The target is a molluscan huntingtin-interacting protein 1-like, possibly a single domain of it: MSTRHLPRAIGSRGKTALEIERENFEKSQHVAITKAISATECPVKEKHARTIVLGTFKDHGAGLYWTIGGKLPLQGNPIIAWKFIHVLHKILRDGHPHAITDSFKNHAILKELAKLWG

The starting binder is a 123-residue nanobody: QVQLQESGGGLVQAGGSLRLSCAASGQTSSIFTMGWFRQAPGKEREFVALIRLRSGITYYADSVQGRFTISRDNAETTVYLQMNSLKPEDTAVYYCAAIADRPGSPFPIVMYWGQGTQVTVSS

In silico complex, binder last:
């Protein structure tokens, strides 16, 4: 449970330490995902894939991965779709187990991508 | 292809136990994770339990932790869900799910669902 009701010590519009940590984590994951999953015809760089996979343990699943993935043009760009699925496969094999349940929740998207690009 | 067949559902009184089975057939050597989901009327399908077949690592939804146990039969790619201390809130259609490799495909994963088995817990 977050500390959302704790009084703020400085700056009445400031953020708690937990909110700052979460924002920094989300930013770092967004950067890793953007660098791993691009329209450029090149392999996914392993360092970014590893950052994403390890991030599932801090996210306690792949919720953030799927949220950011929903903003990617998966249906309009086969290179982006392929990279997204490639990294998802690594997450499902090596990531936090809850990533599996998160991906089953989104399996309709996978089914549509398989029809389109598969 | 993989086919999943659930069995073991039924009607049980609150506090009772039930054991679900899910047998996978077809190209089962490619399956690396199996699990259980459930869907109550008017609700979204929700995660219950999963097991990574090679390692035996398990994971449970908070609502069933300590009451349900997922296990596997290594010889036949069959998973079981032992459900103890059942509550009316556990009433749902229970679905078996599997994730398998598709080597040589640009989409290297496939997700499978069973047809579901009804579990009804009376108060």
């Amino acid at each position: 449970m977050s500390t959302r009701h704790l009084p703020r010590a400085i700056g009445s519009r400031g953020k708690t330490a937990l909110e700052i940590e979460r924002e920094n984590f989300e930013k770092s994951q967004h950067v890793a995902i953007t660098k791993a999953i691009s329209a450029t015809e090149c392999p996914v760089k392993e360092k970014h894939a590893r950052t994403i996979v390890l991030g599932t343990f801090k996210d306690h699943g792949a919720g953030l991965y799927w949220t950011i993935g929903g903003k990617l043009p998966l249906q309009g760009n086969p290179i982006i779709a392929w990279k997204f699925i490639h990294v998802l496969h690594k997450i499902l094999r090596d990531g936090h187990p809850h990533a599996i349940t998160d991906s089953f929740k989104n399996h309709a998207i996978l089914k549509e991508l398989a029809k389109l690009w598969g | 292809q993989v086919q999943l067949q659930e069995s073991g559902g039924g009607l049980v009184q609150a506090g009772g136990s039930l054991r679900l089975s899910c047998a996978a057939s077809g190209q089962t050597s490619s399956i690396f994770t199996m699990g259980w989901f459930r869907q109550a009327p008017g609700k979204e399908r929700e995660f219950v339990a999963l097991i990574r077949l090679r390692s035996g690592i398990t994971y449970y939804a908070d609502s069933v932790q300590g009451r349900f146990t997922i296990s596997r039969d290594n010889a036949e790619t069959t998973v079981y869900l032992q459900m103890n201390s059942l509550k009316p809130e556990d009433t749902a259609v229970y679905y078996c799910a599997a994730i398998a490799d598709r080597p040589g495909s640009p989409f290297p994963i496939v997700m499978y669902w069973g047809q579901g088995t009804q579990v009804t817990v009376s108060s």

The site is a largely helical surface of the target. In the starting design, the binder's CDR3 loop covers a hydrophobic patch that includes target Ile85, Leu92, Phe104 and Trp117, while CDR2 meets the stretch around target Pro97. CDR1 and several framework residues complete the interface. Numbering is sequential along each chain and follows no antibody scheme. All structures and outcomes here are computational predictions, untested by experiment.

Round 1 introduces F32N and A97Q, and the design ranks far worse than the start. Binder Phe32 in CDR1 originally rests on target Leu92 and Arg93, and binder Ala97 in CDR3 on target Phe104. Polar amides may suit these packing roles poorly, but the variant has no reliable pose to confirm this.

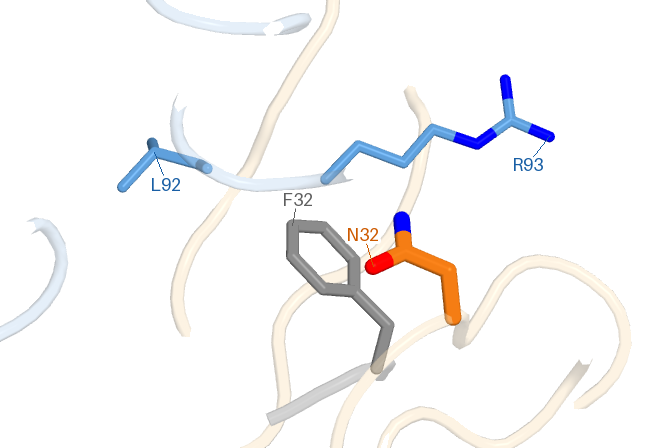
F32N beside target Leu92 and Arg93, with the old side chain gray, the new one orange and target residues blue. Throughout, dashed lines are the polar contacts of just the one model drawn; the text follows the consensus of the predictions, so the two can differ.

In round 2, R54A and P106A are predicted to impair binding severely. Binder Arg54 in CDR2 has no consistent partner, and binder Pro106 only grazes target Trp82, Trp117 and Gly118. These contacts do not explain why the variant cannot be placed confidently, though proline may help shape CDR3.

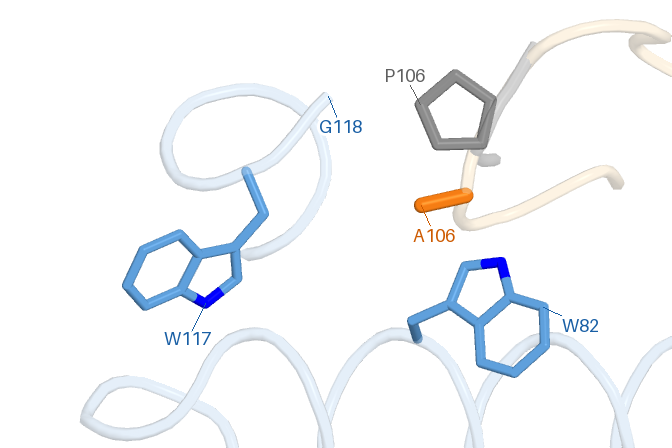
P106A near target Trp82, Trp117 and Gly118, with the variant laid onto the earlier pose.

Round 3 pairs A98W with Y112F, giving what is expected to be a much weaker binder. Both original CDR3 residues lightly touch target Phe104, and neither replacement holds a steady contact. Binder Met111 also loses target Leu110, which suggests that the loop is disturbed, perhaps by the bulky tryptophan.

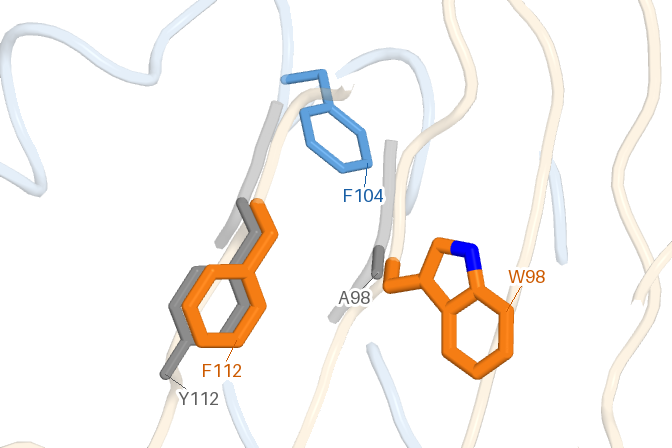
A98W and Y112F beside target Phe104.

With D101W and M111I in round 4, the modelled interface deteriorates sharply. Binder Asp101 normally forms a hydrogen bond to target His89 and a salt bridge with Arg93, while binder Met111 lies against target Ser103, Phe104, His107 and Leu110. No dependable pose emerges, and either the lost carboxylate or the branched isoleucine could be responsible.

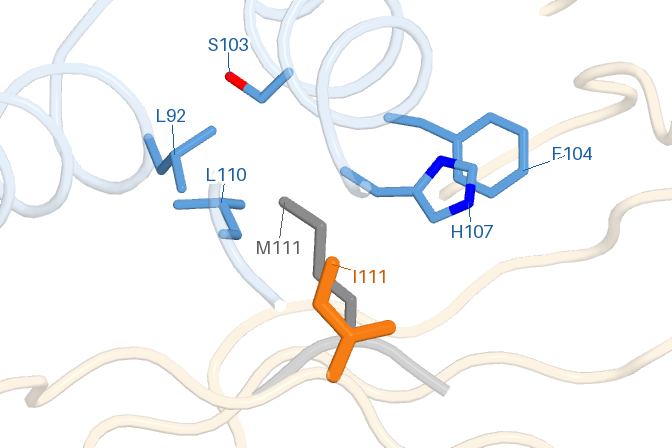
M111I among target Leu92, Ser103, Phe104, His107 and Leu110.

Round 5 tests R54H and D101T, which make binding much less likely by the model. Threonine is polar but cannot reproduce the salt bridge from binder Asp101 to target Arg93. This again hints that the acid matters, although the pose is uncertain and R54H may contribute.

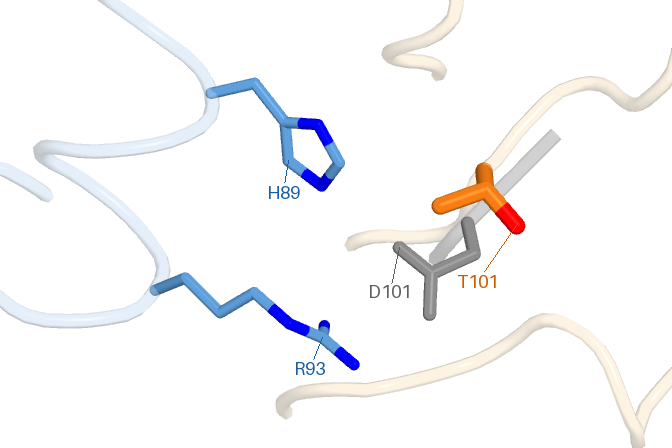
D101T beside target His89 and Arg93.

The round 6 mutations, Y59R and F107T, rank far worse. Binder Tyr59 lies along target His96, Pro97 and His98, and binder Phe107 fits among target Ile85, Leu113, Ala114, Trp117 and Gly118. A small polar threonine probably cannot fill that mostly hydrophobic space, but the variant's placement is too uncertain to show new contacts.

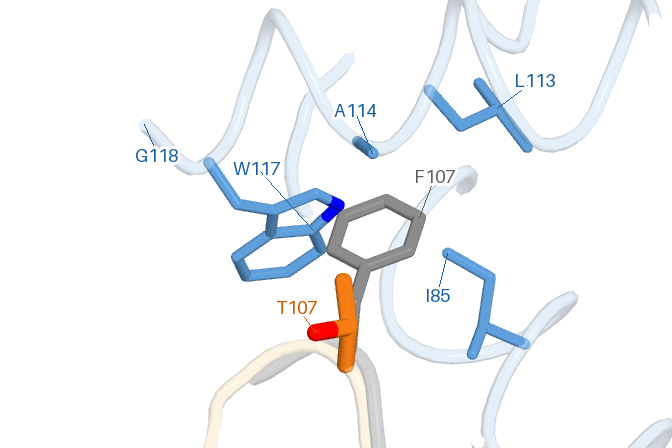
F107T among target Ile85, Leu113, Ala114, Trp117 and Gly118.

Round 7 brings R52L and M111Y, which are predicted to improve binding. At binder position 52, a hydrogen bond to the backbone of target Gly95 gives way to a light touch on Ile100. Binder Tyr111 keeps the packing against target Phe104, His107 and Leu110 and adds a hydrogen bond to Ser103. Elsewhere, binder Tyr59 gains a hydrogen bond to target His98, and binder Phe107 leaves target Gly118. The new bonds may outweigh the losses, though neither mutation can be credited alone. Both carry forward in the best design so far.

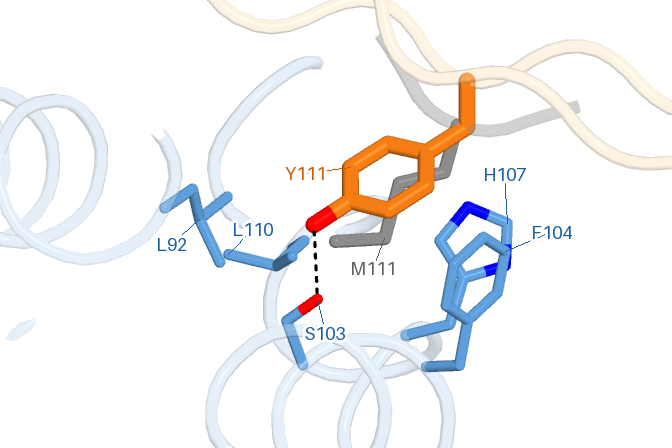
M111Y among target Leu92, Ser103, Phe104, His107 and Leu110.

Round 8 adds R54F and F107I, and a much weaker binder is expected. In the best design so far, binder Arg54 forms a salt bridge with target Asp94 while lying near the like-charged Arg93; phenylalanine there finds no lasting partner. Binder Ile107 retains target Leu113, Ala114 and Trp117 but misses Ile85, so reach may matter as well as hydrophobicity.

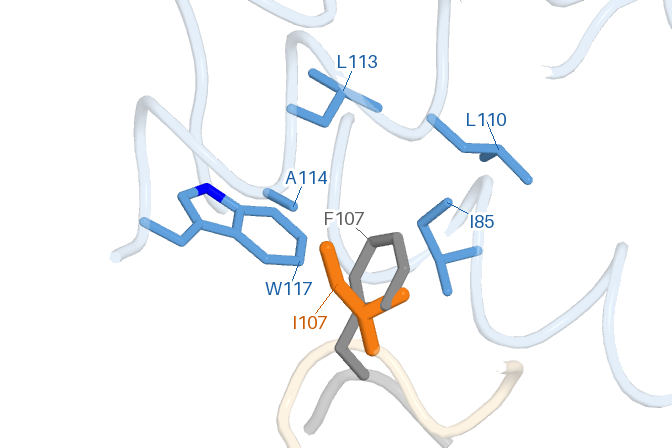
F107I among target Ile85, Leu110, Leu113, Ala114 and Trp117.

In round 9, F32H and P108L cause the modelled interface to deteriorate greatly. Histidine is more polar than the binder ring it replaces against target Leu92 and Arg93, and leucine lacks the rigidity of binder Pro108, which sits on target Ile85 and His89. Either change could explain the absence of a reliable pose.

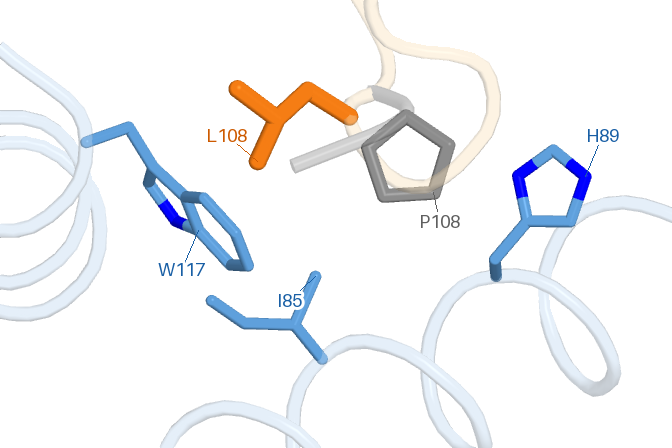
P108L beside target Ile85, His89 and Trp117.

Round 10 combines D101N with P108R and ranks far worse. The binder loses a negative charge next to target Arg93 and gains a positive one where proline meets target Ile85 and His89. That plausibly disfavors an already basic neighborhood, although the new contacts cannot be determined.

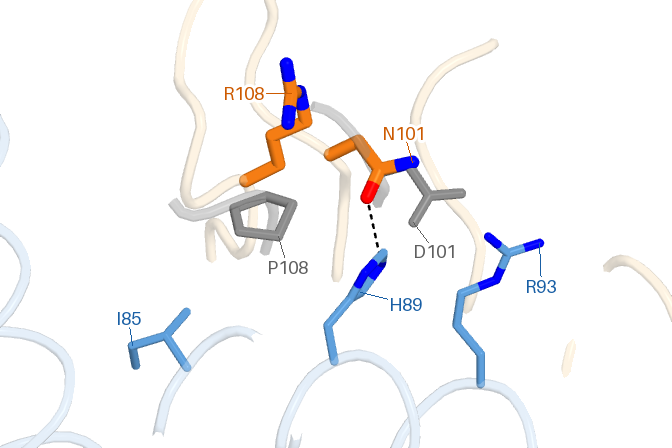
D101N and P108R beside target Ile85, His89 and Arg93.

With R54D and Y111F in round 11, the design is less likely to bind by the model. Binder Asp54 forms a salt bridge with target Arg93, replacing arginine's bridge to Asp94. Binder Phe111 preserves the packing but has no hydroxyl to bond with target Ser103, and binder Tyr59 loses its hydrogen bond to target His98. The new charge pair apparently does not make up for these losses.

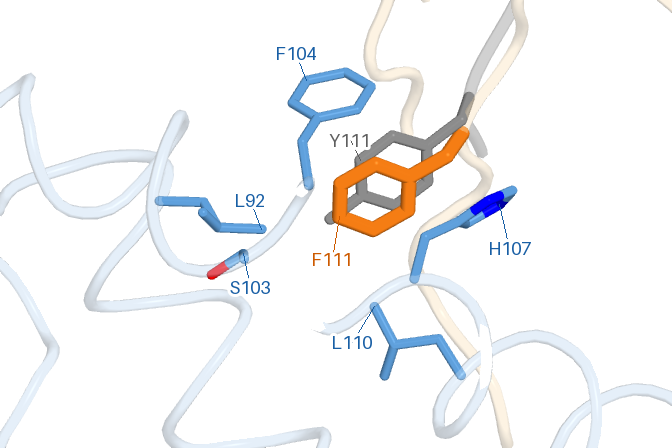
Y111F among target Leu92, Ser103, Phe104, His107 and Leu110.

Round 12 introduces L50E and I109V, which are predicted to impair binding greatly. Binder Leu50 contacts target Ile100, and binder Ile109 nestles against target Leu88, His89 and Leu92. Glutamate may fit poorly, or the shorter valine may leave a gap; the model offers no trustworthy pose to distinguish these explanations.

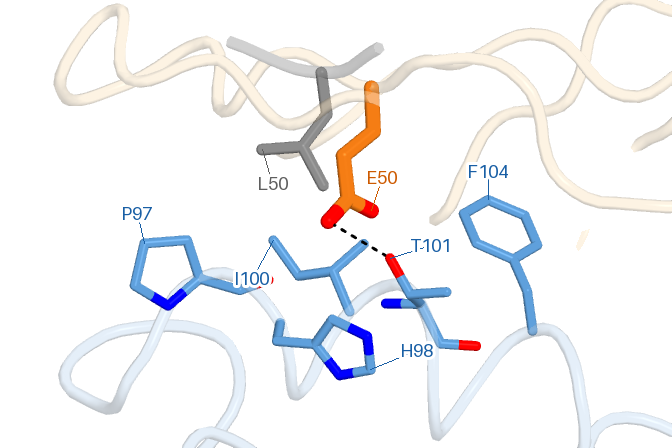
L50E near target Pro97, His98, Ile100, Thr101 and Phe104.

Round 13 introduces L50D and Y59F, and the modelled interface improves. Binder Asp50 exchanges leucine's contact with target Ile100 for a hydrogen bond to Thr101 and packing on Thr101 and Phe104. Binder Phe59 loses the hydrogen bond to target His98 and moves off His96 and Pro97 to lie against His98 and Thr101.

Binder Phe32, Thr33 and Phe37 gain target Ile100, Phe104 and His107, respectively, and binder Arg54 no longer sits close to target Arg93. Binder Tyr111 loses its bond to target Ser103, and binder Trp113 its contact with target Phe104. The benefit may therefore come from a broader resettling of the interface. Both mutations are kept.

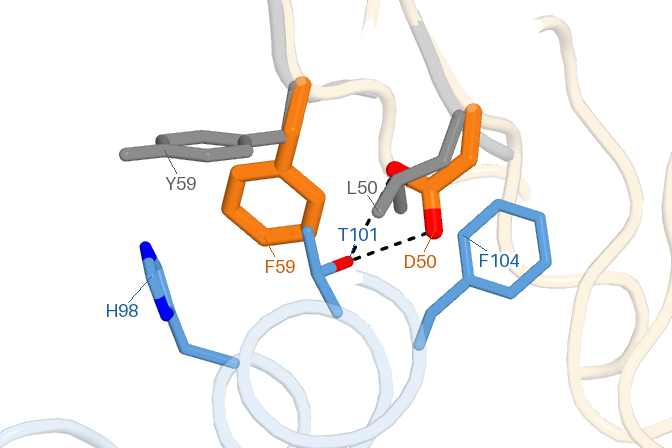
Y59F and L50D near target His98, Thr101 and Phe104, with the old binder laid onto the new pose.

In round 14, F59T and Y111M yield what is expected to be a stronger binder. Binder Thr59 keeps target Thr101 and releases His98. The restored binder Met111 contacts target Phe104 and His107, giving up Leu110 and the hydrogen bond that tyrosine by now makes to the Phe104 backbone. Binder Ile99 gains target Ser103. These contacts, mostly losses, do not readily explain the gain, but tyrosine is evidently dispensable at position 111. This becomes the best design so far.

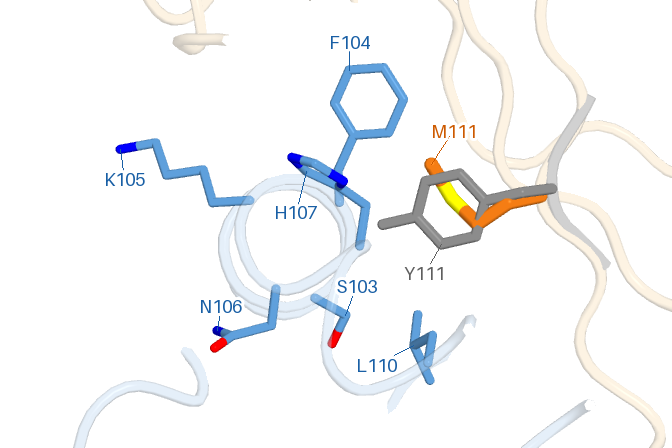
Y111M among target Ser103, Phe104, Lys105, Asn106, His107 and Leu110.

Round 15 tries T59Y and F107L, and the result ranks far worse. The binder adopts a different pose, with its Tyr59 back on target His96, Pro97 and His98 and its Leu107 against target Lys47, away from the patch around Trp117. Losing the aromatic ring at 107 may loosen CDR3, though the effect is not isolated.

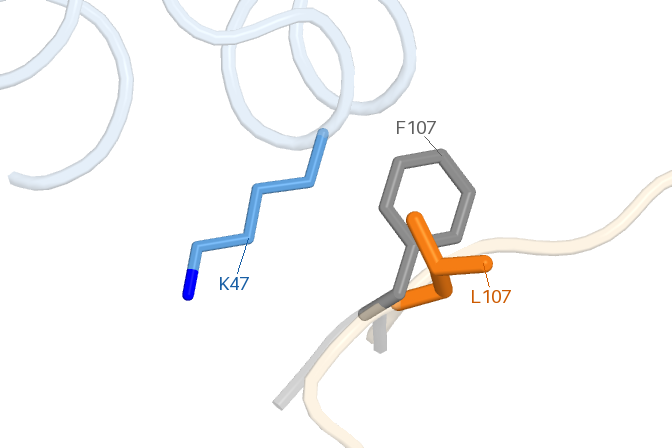
F107L near target Lys47, with the old binder laid onto the new pose.

A97S and I99L, in round 16, make binding far less likely by the model. Binder Ala97 and Ile99 both lean on target Phe104, with Ile99 also touching Ser103. In the variant's altered pose, binder Ser97 has no stable partner and binder Leu99 meets target Leu54 and Phe57. The fit around target Phe104 seems sensitive to small changes in polarity or shape.

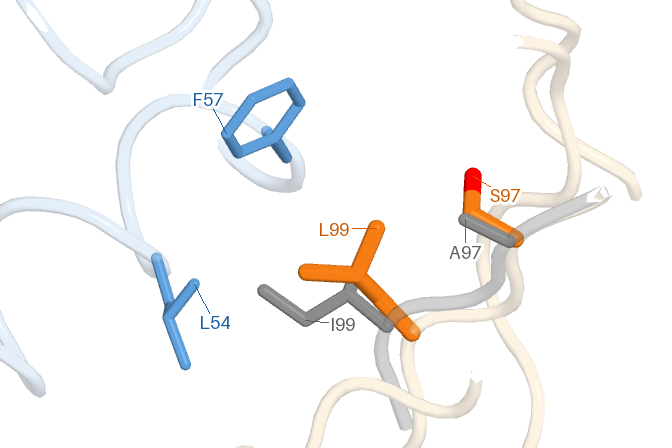
I99L and A97S with target Leu54 and Phe57, the old binder laid onto the new pose.

Round 17 combines F107Y and I109V, with a large predicted loss of binding. The pose changes: binder Tyr107 and Val109 leave the hydrophobic patch for target Lys47 and Leu54, respectively. An added hydroxyl and a missing methyl group could each weaken the original nonpolar packing. Neither mutation is kept.

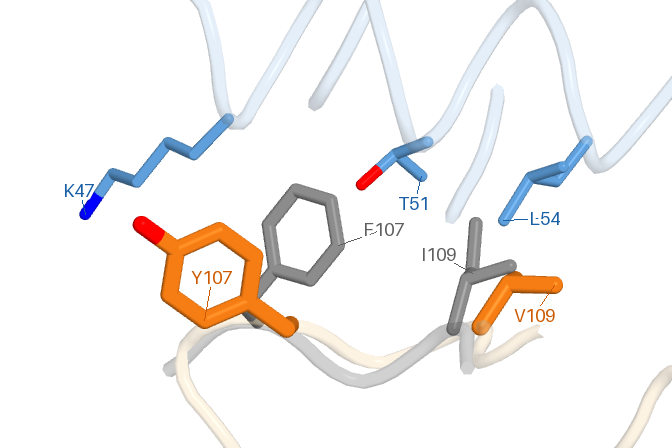
F107Y and I109V near target Lys47, Thr51 and Leu54, with the old binder laid onto the new pose.

The best design overall comes from round 14, carries L50D, R52L and Y59T, and ranks far better than the start: QVQLQESGGGLVQAGGSLRLSCAASGQTSSIFTMGWFRQAPGKEREFVADILLRSGITTYADSVQGRFTISRDNAETTVYLQMNSLKPEDTAVYYCAAIADRPGSPFPIVMYWGQGTQVTVSS

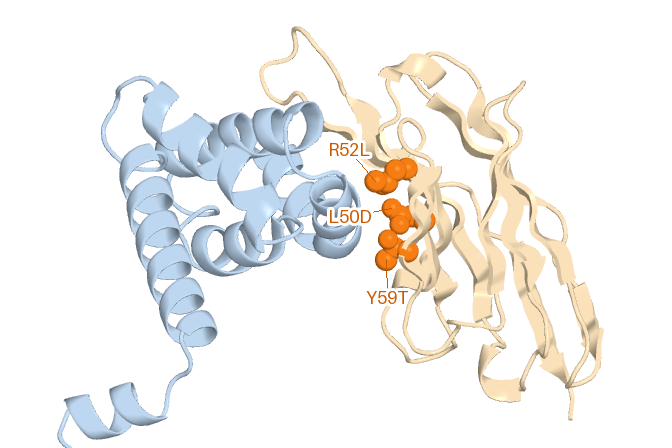
The final complex, with the target pale blue, the binder pale orange and side chains that differ from the start as orange spheres.

Against this target, the predictions favor a closely fitting, largely hydrophobic CDR3. That means phenylalanine at binder position 107 against target Ile85, Leu113, Ala114 and Trp117, prolines on either side of it, and isoleucine at 109 against target Leu88 and Leu92. Binder Ala97, Ile99 and Met111 surround target Phe104, with tyrosine also accommodated at 111, and binder Asp101 supplies a hydrogen bond to target His89. The binder's aromatic Phe32, Phe37, Phe47 and Trp113 extend the packing.

CDR2 appears to offer the most room for change. There the predictions favor a short acid at binder position 50 bonding to target Thr101, leucine at 52 against target Pro97 and Ile100, and threonine at 59 beside target Thr101. They disfavor designs that shrink or add polarity to binder Phe107, shorten Ile109, remove the Asp101 charge or the CDR3 prolines, or make positions 32 and 97 polar. Because every round changes two residues, each of these single-position preferences remains an inference.